Engineer: A binder has to displace water from its site, and every polar group it buries needs a new partner. How do we meet that cost on this target, the Brochothrix factor involved in shape determination, with its RNA-binding fold?

The target sequence, possibly a single domain, is: METVYQHFRPSERAFIDTATGWVTSAENQYSPYLTPFIDPRQAYILKTLVAQTPDFLLKEAEWAKQHERRRYLIRPDYYEVSEADFELSLLSIRYPSKFSTLTHPHILGALMNVGMKREVFGDILNVDQAWQIVVEKEVSNYVILNLTKIGAINVQLSEVDSSEALSVPNDYEDRFVTVSSMRLDTVIAGVYNISRQKVKTMIESGLVKVNWQQVENATFECSENDMLSVRKHGRILIIDQVGKSKKDKLKLNVKVK

The starting minibinder, 63 residues long, is: MAGEPGFDPDDPDQVREMLDFFEAAFFDRNPGATREELIAAQREASDYLFGPDSVIAEVIAER

The two are predicted to dock like this:
Amino acid sequence: METVYQHFRPSERAFIDTATGWVTSAENQYSPYLTPFIDPRQAYILKTLVAQTPDFLLKEAEWAKQHERRRYLIRPDYYEVSEADFELSLLSIRYPSKFSTLTHPHILGALMNVGMKREVFGDILNVDQAWQIVVEKEVSNYVILNLTKIGAINVQLSEVDSSEALSVPNDYEDRFVTVSSMRLDTVIAGVYNISRQKVKTMIESGLVKVNWQQVENATFECSENDMLSVRKHGRILIIDQVGKSKKDKLKLNVKVK
Amino acid sequence: MAGEPGFDPDDPDQVREMLDFFEAAFFDRNPGATREELIAAQREASDYLFGPDSVIAEVIAER
Repeated sequence: METVYQHFRPSERAFIDTATGWVTSAENQYSPYLTPFIDPRQAYILKTLVAQTPDFLLKEAEWAKQHERRRYLIRPDYYEVSEADFELSLLSIRYPSKFSTLTHPHILGALMNVGMKREVFGDILNVDQAWQIVVEKEVSNYVILNLTKIGAINVQLSEVDSSEALSVPNDYEDRFVTVSSMRLDTVIAGVYNISRQKVKTMIESGLVKVNWQQVENATFECSENDMLSVRKHGRILIIDQVGKSKKDKLKLNVKVK
Repeated sequence: MAGEPGFDPDDPDQVREMLDFFEAAFFDRNPGATREELIAAQREASDYLFGPDSVIAEVIAER
């Protein structure tokens, strides 16, 4: 318990406690436990907890490995995992695509109106004019029956096989950057090559998130596996520190989109 | 608040677009509803879906 908290931030304790409860439940019953949809930082924490748990392994659905939000199966090592264990449904959106344009906000607004919680659906996938929604199996029929219009556009959702999952291109670009410190303002400034003063203003104005949480403190200390979201610029995933420059600056390996 | 790769809840323009599409669906399902009822429904659904969020709350207040 206390040793686990030493590896993570105090702000993450609530999730660590929740995830510890999931692992404890699986241990006590010596049986698999299926998580809700969780984000990549939460998944990293869970992977750490399971790695410290003898005889237990963690698995995600193979067809959904590239998705940002995933469900995970915490399972004893004897348990043979099947696709059905993840209780996922892949919904395709049929609509008059030659005459209509959909965007993520359109679909989110419609899902919001039919009463869907964020935790019961994962990624909304888009390639060209094709759209799919990943949901928990339990809510699949409800969504199909109730999501029949998006704005003025008549739509028909249907469940499709996971082999038909859209292959969304990975827009992240690998980069090396040199920064003077791991401060939030310094990292953002170095990645986007904009003045540190401008970045500080952006952070203090609430335009930056770290791991999906707004951060207004420009001196926030970033670390490996942090996802930074900078409004109107994009996302930065900090992979690792690969050394120091001759001027004693930090060399970072990042992914940017 | 959970992210969505193609949606930025900190972008007021995307939030307005989402809320506009909510509004269209809301009045289709609730003919004769008032604007006050729409605003209340948007606040409730936003809190349910995303949790409290300052940008979404600000955009709803503008409407």

Analyst: We can judge each substitution against the current lead, the best design so far. All structures and outcomes here come from a structural model, so they are plausible predictions that no measurement has confirmed.

Engineer: The first trial is D10H, in a binder loop. What does it do?

Analyst: The starting design has no reliable placement on the target, so Asp10 has no contacts to name. The variant is predicted to bind worse. It also lacks a settled position, which leaves the cost of losing the acid unexplained.

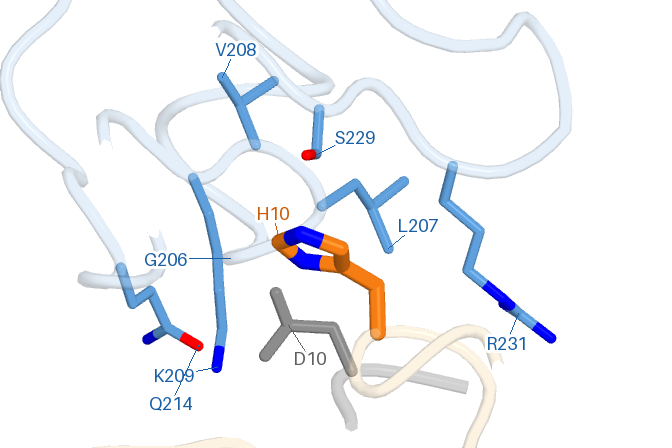
D10H near target Lys209 and Arg231, with the old side chain in gray, the new one in orange and target residues in blue. These views use one predicted model apiece and draw its polar contacts as dashes; the discussion ignores those that don't recur across predictions.

Engineer: What about G3P, near the binder's N-terminus?

Analyst: Gly3 sits in a loop, its partners equally uncertain. Predicted binding is about the same. Proline restricts the backbone, but no clear binding mode emerges, and the starting design stays.

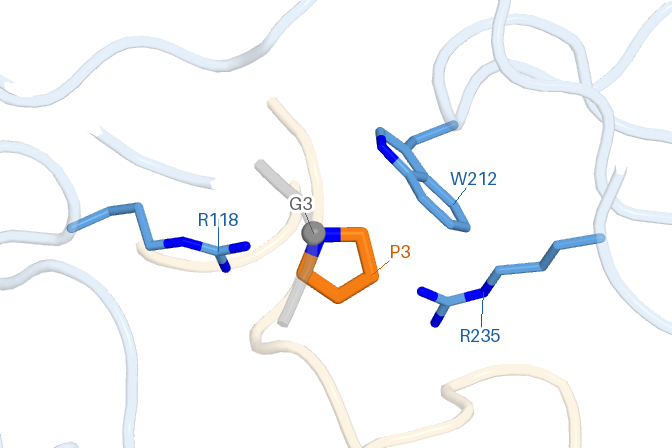
G3P with target Arg118, Trp212 and Arg235.

Engineer: And D28Y, in the binder's first helix?

Analyst: Asp28 has no assignable partner at this stage. Tyrosine comes out behind in the prediction. With neither version reliably docked, contacts cannot tell us why.

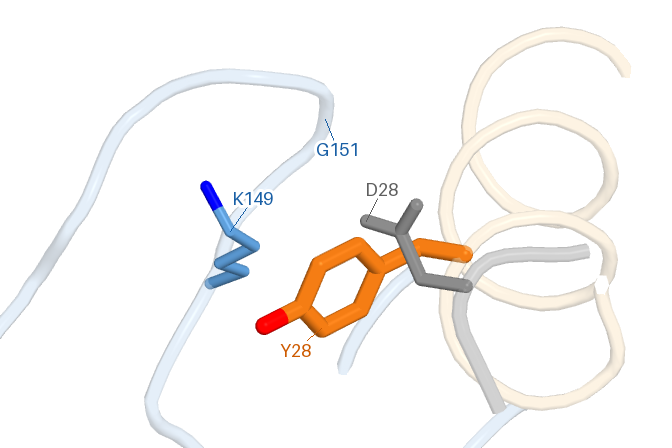
D28Y beside target Lys149 and Gly151.

Engineer: S46P puts a proline in the second helix. How does that fare?

Analyst: What binder Ser46 touches is unknown, and predicted binding hardly changes. Proline usually disturbs a helix, but both designs are so uncertainly placed that this says little about tolerance. Serine is kept.

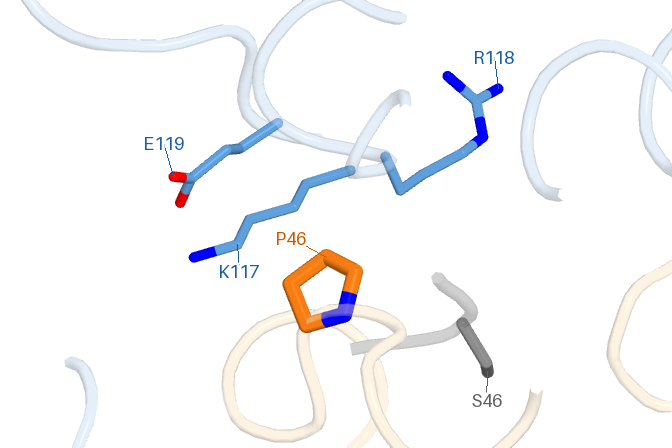
S46P near target Lys117, Arg118 and Glu119, with the old binder superimposed on the new pose.

Engineer: What happens with F26W, in the first helix?

Analyst: Binder Phe26 has no defined contacts. The variant is expected to be a much stronger binder, and it becomes the current lead. The design now takes a definite position, although Trp26 only grazes target Asn113. So light a contact hardly explains the gain; the larger ring may help organize the binder itself.

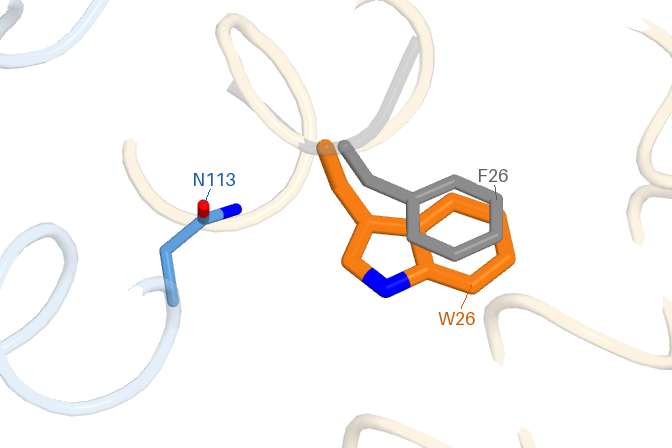
F26W beside target Asn113.

Engineer: With Trp26 carried forward, what does P9Y do?

Analyst: Binder Pro9, in a loop, just brushes target Lys209. With tyrosine, the design is predicted to bind far more weakly and loses its defined placement. Proline's rigidity may hold the loop in a useful shape.

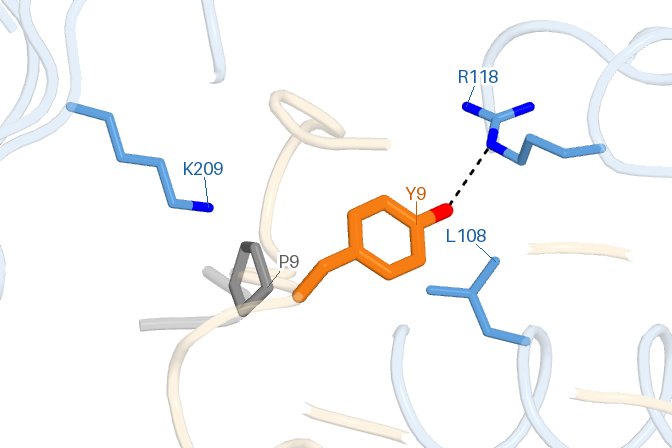
P9Y with target Leu108, Arg118 and Lys209.

Engineer: How about F21R, in the first helix?

Analyst: Binder Phe21 rests against target His106, Ile150 and Gly151. Arginine comes out far behind in the prediction, with no dependable docking. A flexible, charged chain probably cannot replace the flat nonpolar face that covers this patch.

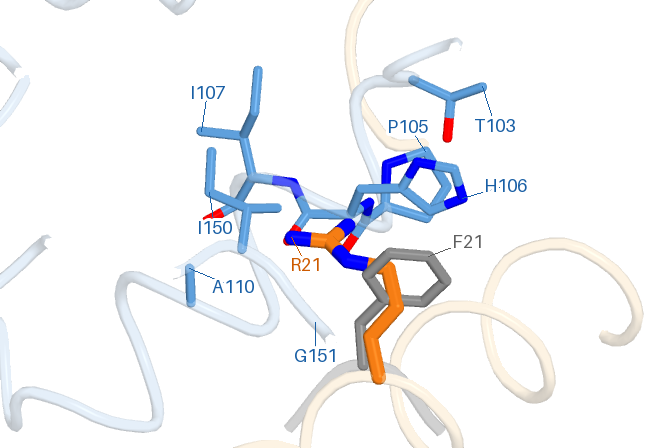
F21R near target His106, Ile150 and Gly151, with the variant overlaid on the earlier design's pose.

Engineer: M18F exchanges one hydrophobic residue for another in that helix. What follows?

Analyst: Binder Met18 nestles among target Pro105, Leu108 and Met112. The variant is expected to be a weaker binder, and its position becomes uncertain. Shape seems to matter here, since methionine can bend into a space that a rigid ring may not fit.

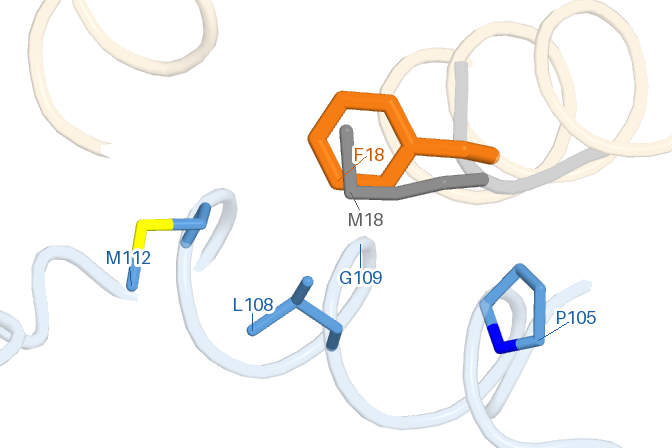
M18F among target Pro105, Leu108, Gly109 and Met112.

Engineer: And F7I, in the N-terminal loop?

Analyst: Binder Phe7 lies against target Pro105 and Leu108. The isoleucine version is predicted to bind much worse. No reliable complex remains, perhaps because the shorter, branched side chain lacks the reach and flat surface that let an aromatic ring stack on proline.

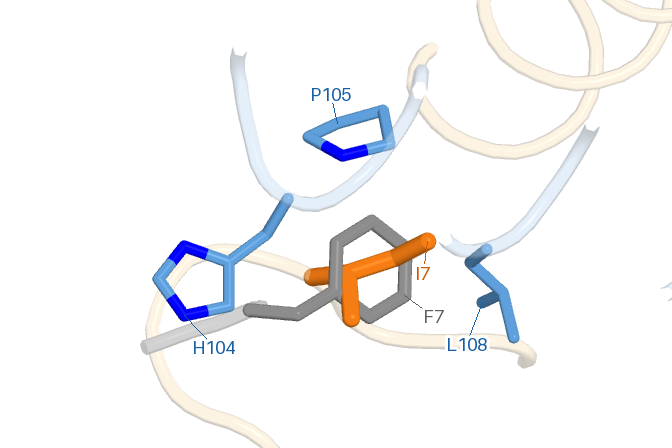
F7I with target His104, Pro105 and Leu108.

Engineer: What does S46N do in the second helix?

Analyst: In the current lead, Ser46 makes glancing contact with target Met112. Asparagine comes out far behind in the prediction, and the docking turns uncertain. A larger polar group may be hard to accommodate there. Proline's neutral result came in a design with no settled interface to lose, so the trials are difficult to compare.

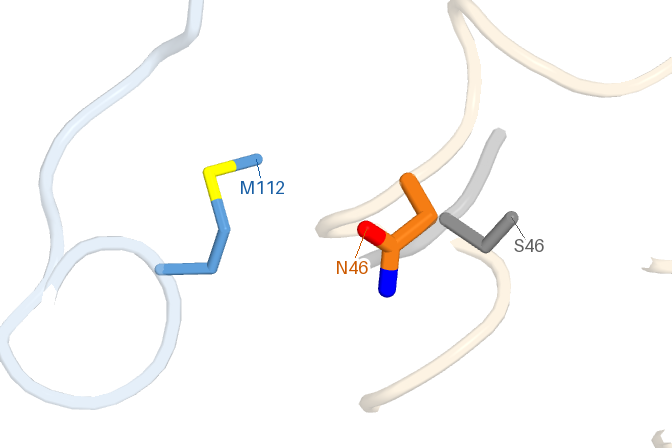
S46N beside target Met112.

Engineer: What is the effect of F22D, in the first helix?

Analyst: Binder Phe22 covers target Gly109, Met112 and Asn113, and its backbone hydrogen-bonds to that asparagine. The variant is predicted to bind far more weakly, with no clear placement. Aspartate likely removes nonpolar packing while bringing a charge that is costly to bury.

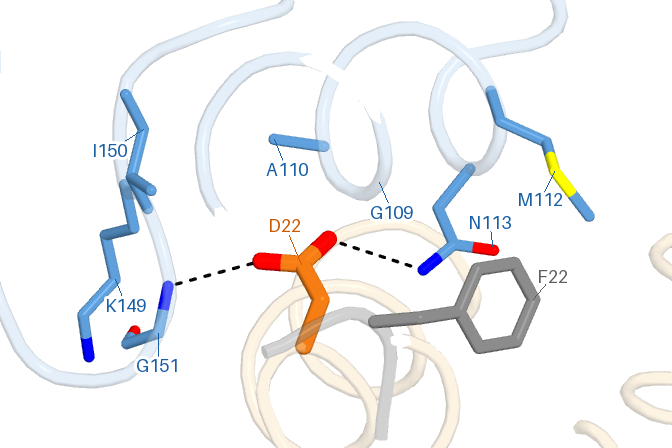
F22D with target Gly109, Met112 and Asn113.

Engineer: And A25D, a turn further along?

Analyst: Binder Ala25 lightly meets target Asn113 and Gly151. This design is predicted to bind worse. Asp25 gains a hydrogen bond to target Asn113, but binder Asp28 loses its salt bridge to target Lys149. The new bond apparently fails to repay that loss and the cost of drawing a carboxylate out of water.

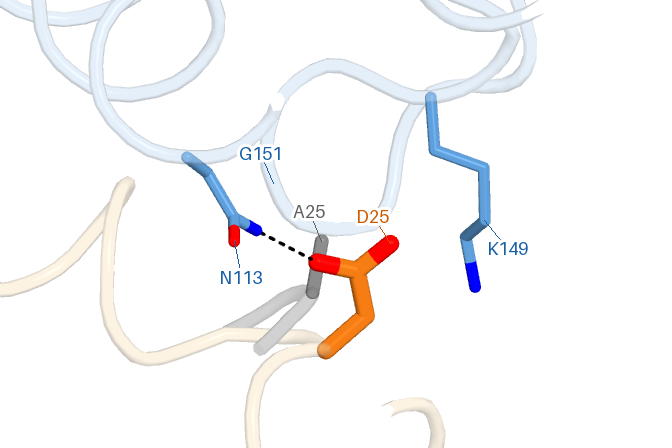
A25D near target Asn113, Lys149 and Gly151.

Engineer: How does M18R fare?

Analyst: It replaces the binder methionine that contacts target Pro105, Leu108 and Met112. The result is expected to be a much weaker binder, without a trustworthy docking position. A charge probably suits this nonpolar patch even less than phenylalanine's shape does.

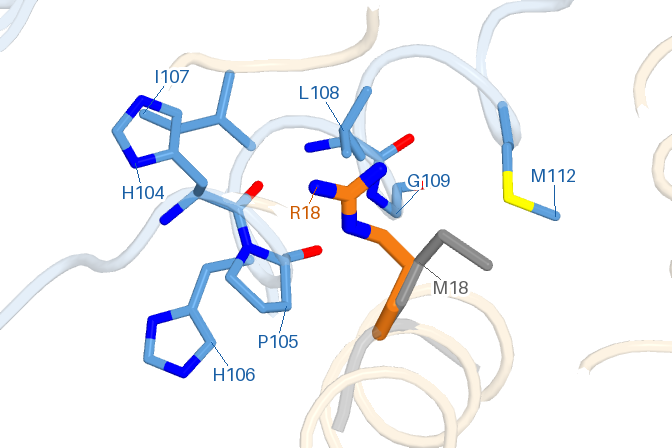
M18R near target Pro105, Leu108 and Met112, with the variant superimposed on the earlier design's pose.

Engineer: What about E4Q, in the N-terminal loop?

Analyst: Binder Glu4 touches target Leu108 and Ile124 and hydrogen-bonds to the Ile124 backbone, while lying near the negative charge of target Asp123. The variant is predicted to bind more tightly and becomes the current lead. Gln4 keeps those contacts and also settles against Asp123, so relief of charge repulsion is the likely reason. Elsewhere, the backbone of binder Phe7 gains a hydrogen bond to target Arg235, and binder Met1 leaves target Trp212.

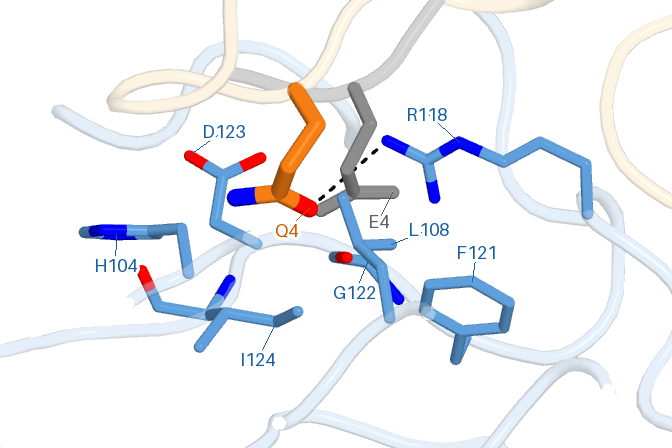
E4Q with target Leu108, Asp123 and Ile124.

Engineer: With Gln4 and Trp26 in place, what does M1F do?

Analyst: Met1, at the binder's tip, has no persistent target contact in this design. Phenylalanine comes out far behind in the prediction, and the complex loses its defined arrangement. The contacts do not explain so large an effect.

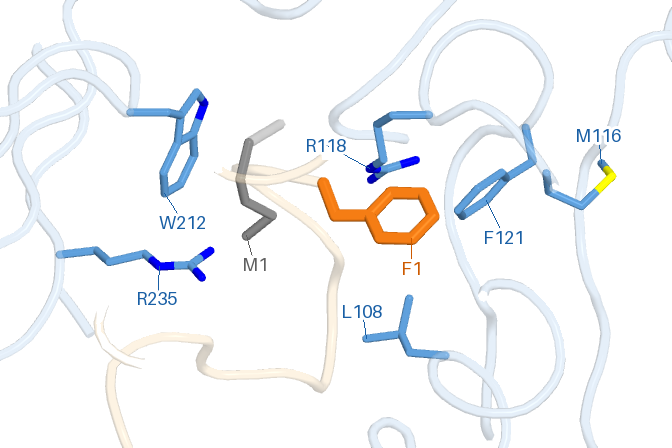
M1F near target Arg118, Trp212 and Arg235, with the variant overlaid on the earlier design's pose.

Engineer: And L49Q, in the second helix?

Analyst: Binder Leu49 sits against target Met112, Arg118 and Phe121. The variant is predicted to bind much worse. Gln49 retains Met112 and Arg118 and hydrogen-bonds to the backbone of target Met116, but loses Phe121. Binder Met18, Trp26 and Phe50 gain some packing, while Gln4 and Ala45 lose some and Phe7 gives up its bond to target Arg235. A polar amide seems a poor exchange for leucine's hydrophobic fit.

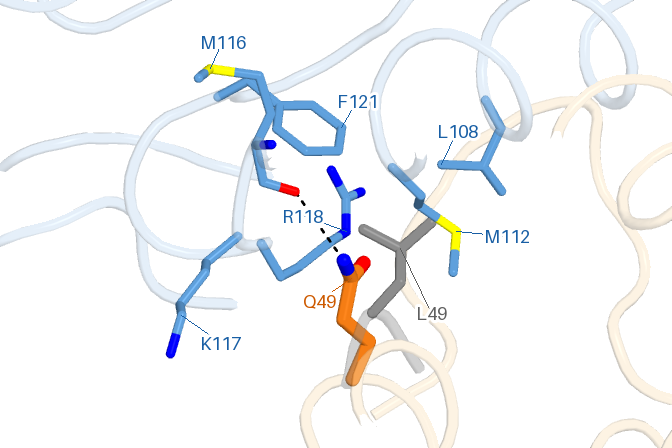
L49Q among target Met112, Met116, Arg118 and Phe121.

Engineer: What comes of M18N, in the first helix?

Analyst: Binder Met18 still lies on target Pro105, Leu108 and Met112. With asparagine, the design is predicted to bind far more weakly and cannot be placed reliably. Taken with phenylalanine and arginine, this suggests that the position needs both nonpolar character and an adaptable shape.

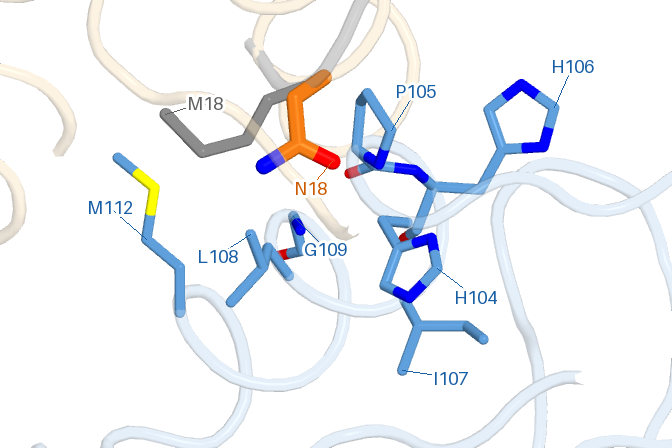
M18N near target Pro105, Leu108 and Met112, with the variant aligned to the earlier design's pose.

Engineer: How about Q4W, in the N-terminal loop?

Analyst: Binder Gln4 contacts target Leu108, Asp123 and Ile124, with a hydrogen bond to the Ile124 backbone. Tryptophan comes out ahead in the prediction, making this the current lead. Trp4 gives up that bond and the Asp123 contact but spreads across target Leu108, Leu111, Arg118, Phe121 and Ile124. It is uncharged, like glutamine, and its broader packing probably outweighs the lost bond.

Elsewhere, binder Met1 returns to target Trp212, and binder Tyr48 forms a backbone-to-backbone hydrogen bond with target Arg118. Binder Leu49 exchanges its contact with Arg118 for one with target Leu111.

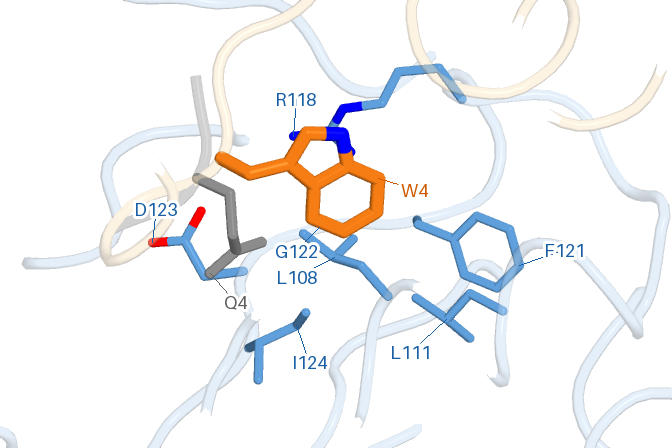
Q4W with target Leu108, Leu111, Arg118, Phe121 and Ile124.

Engineer: Which design is best overall?

Analyst: The one carrying F26W and E4W, the latter reached through glutamine. It is predicted to bind far better than the start, with a well-defined modelled interface.

Its sequence is: MAGWPGFDPDDPDQVREMLDFFEAAWFDRNPGATREELIAAQREASDYLFGPDSVIAEVIAER

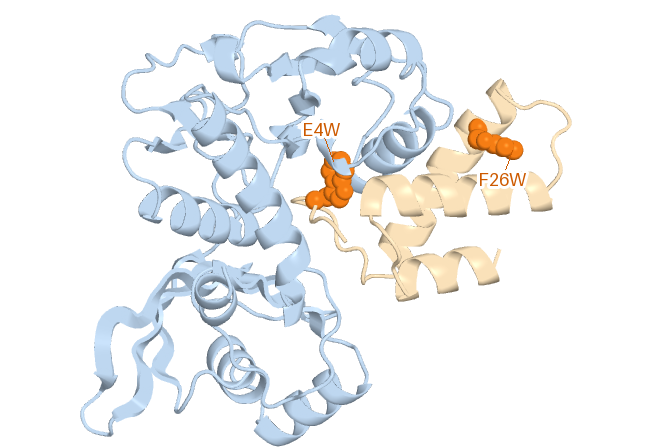
The whole final complex, with the target in pale blue, the binder in pale orange and the side chains changed by E4W and F26W as orange spheres.

Engineer: So what does this target want from a binder?

Analyst: The predictions favor well-fitted hydrophobic cover for the target helix around Pro105, Leu108 and Met112 and the surface beside it. On the binder, that means aromatic rings at positions 7, 21 and 22, flexible methionine at 18 and leucine at 49. Position 4 does best with a large, neutral aromatic that reaches target Leu111 and Phe121. Tryptophan at 26 and proline at 9 are also favored, possibly for shaping the binder.

Polar contacts border this core, including salt bridges from binder Asp28 to target Lys149 and from binder Asp10 and Asp53 to target Lys209, though no trial isolates their worth in the final complex.

The predictions argue against an acid beside target Asp123, charged or polar replacements in the hydrophobic core, and larger polar groups at binder positions 25 and 46. They favor preserving the core's fit over swapping in another hydrophobic shape or gaining a hydrogen bond at the expense of packing.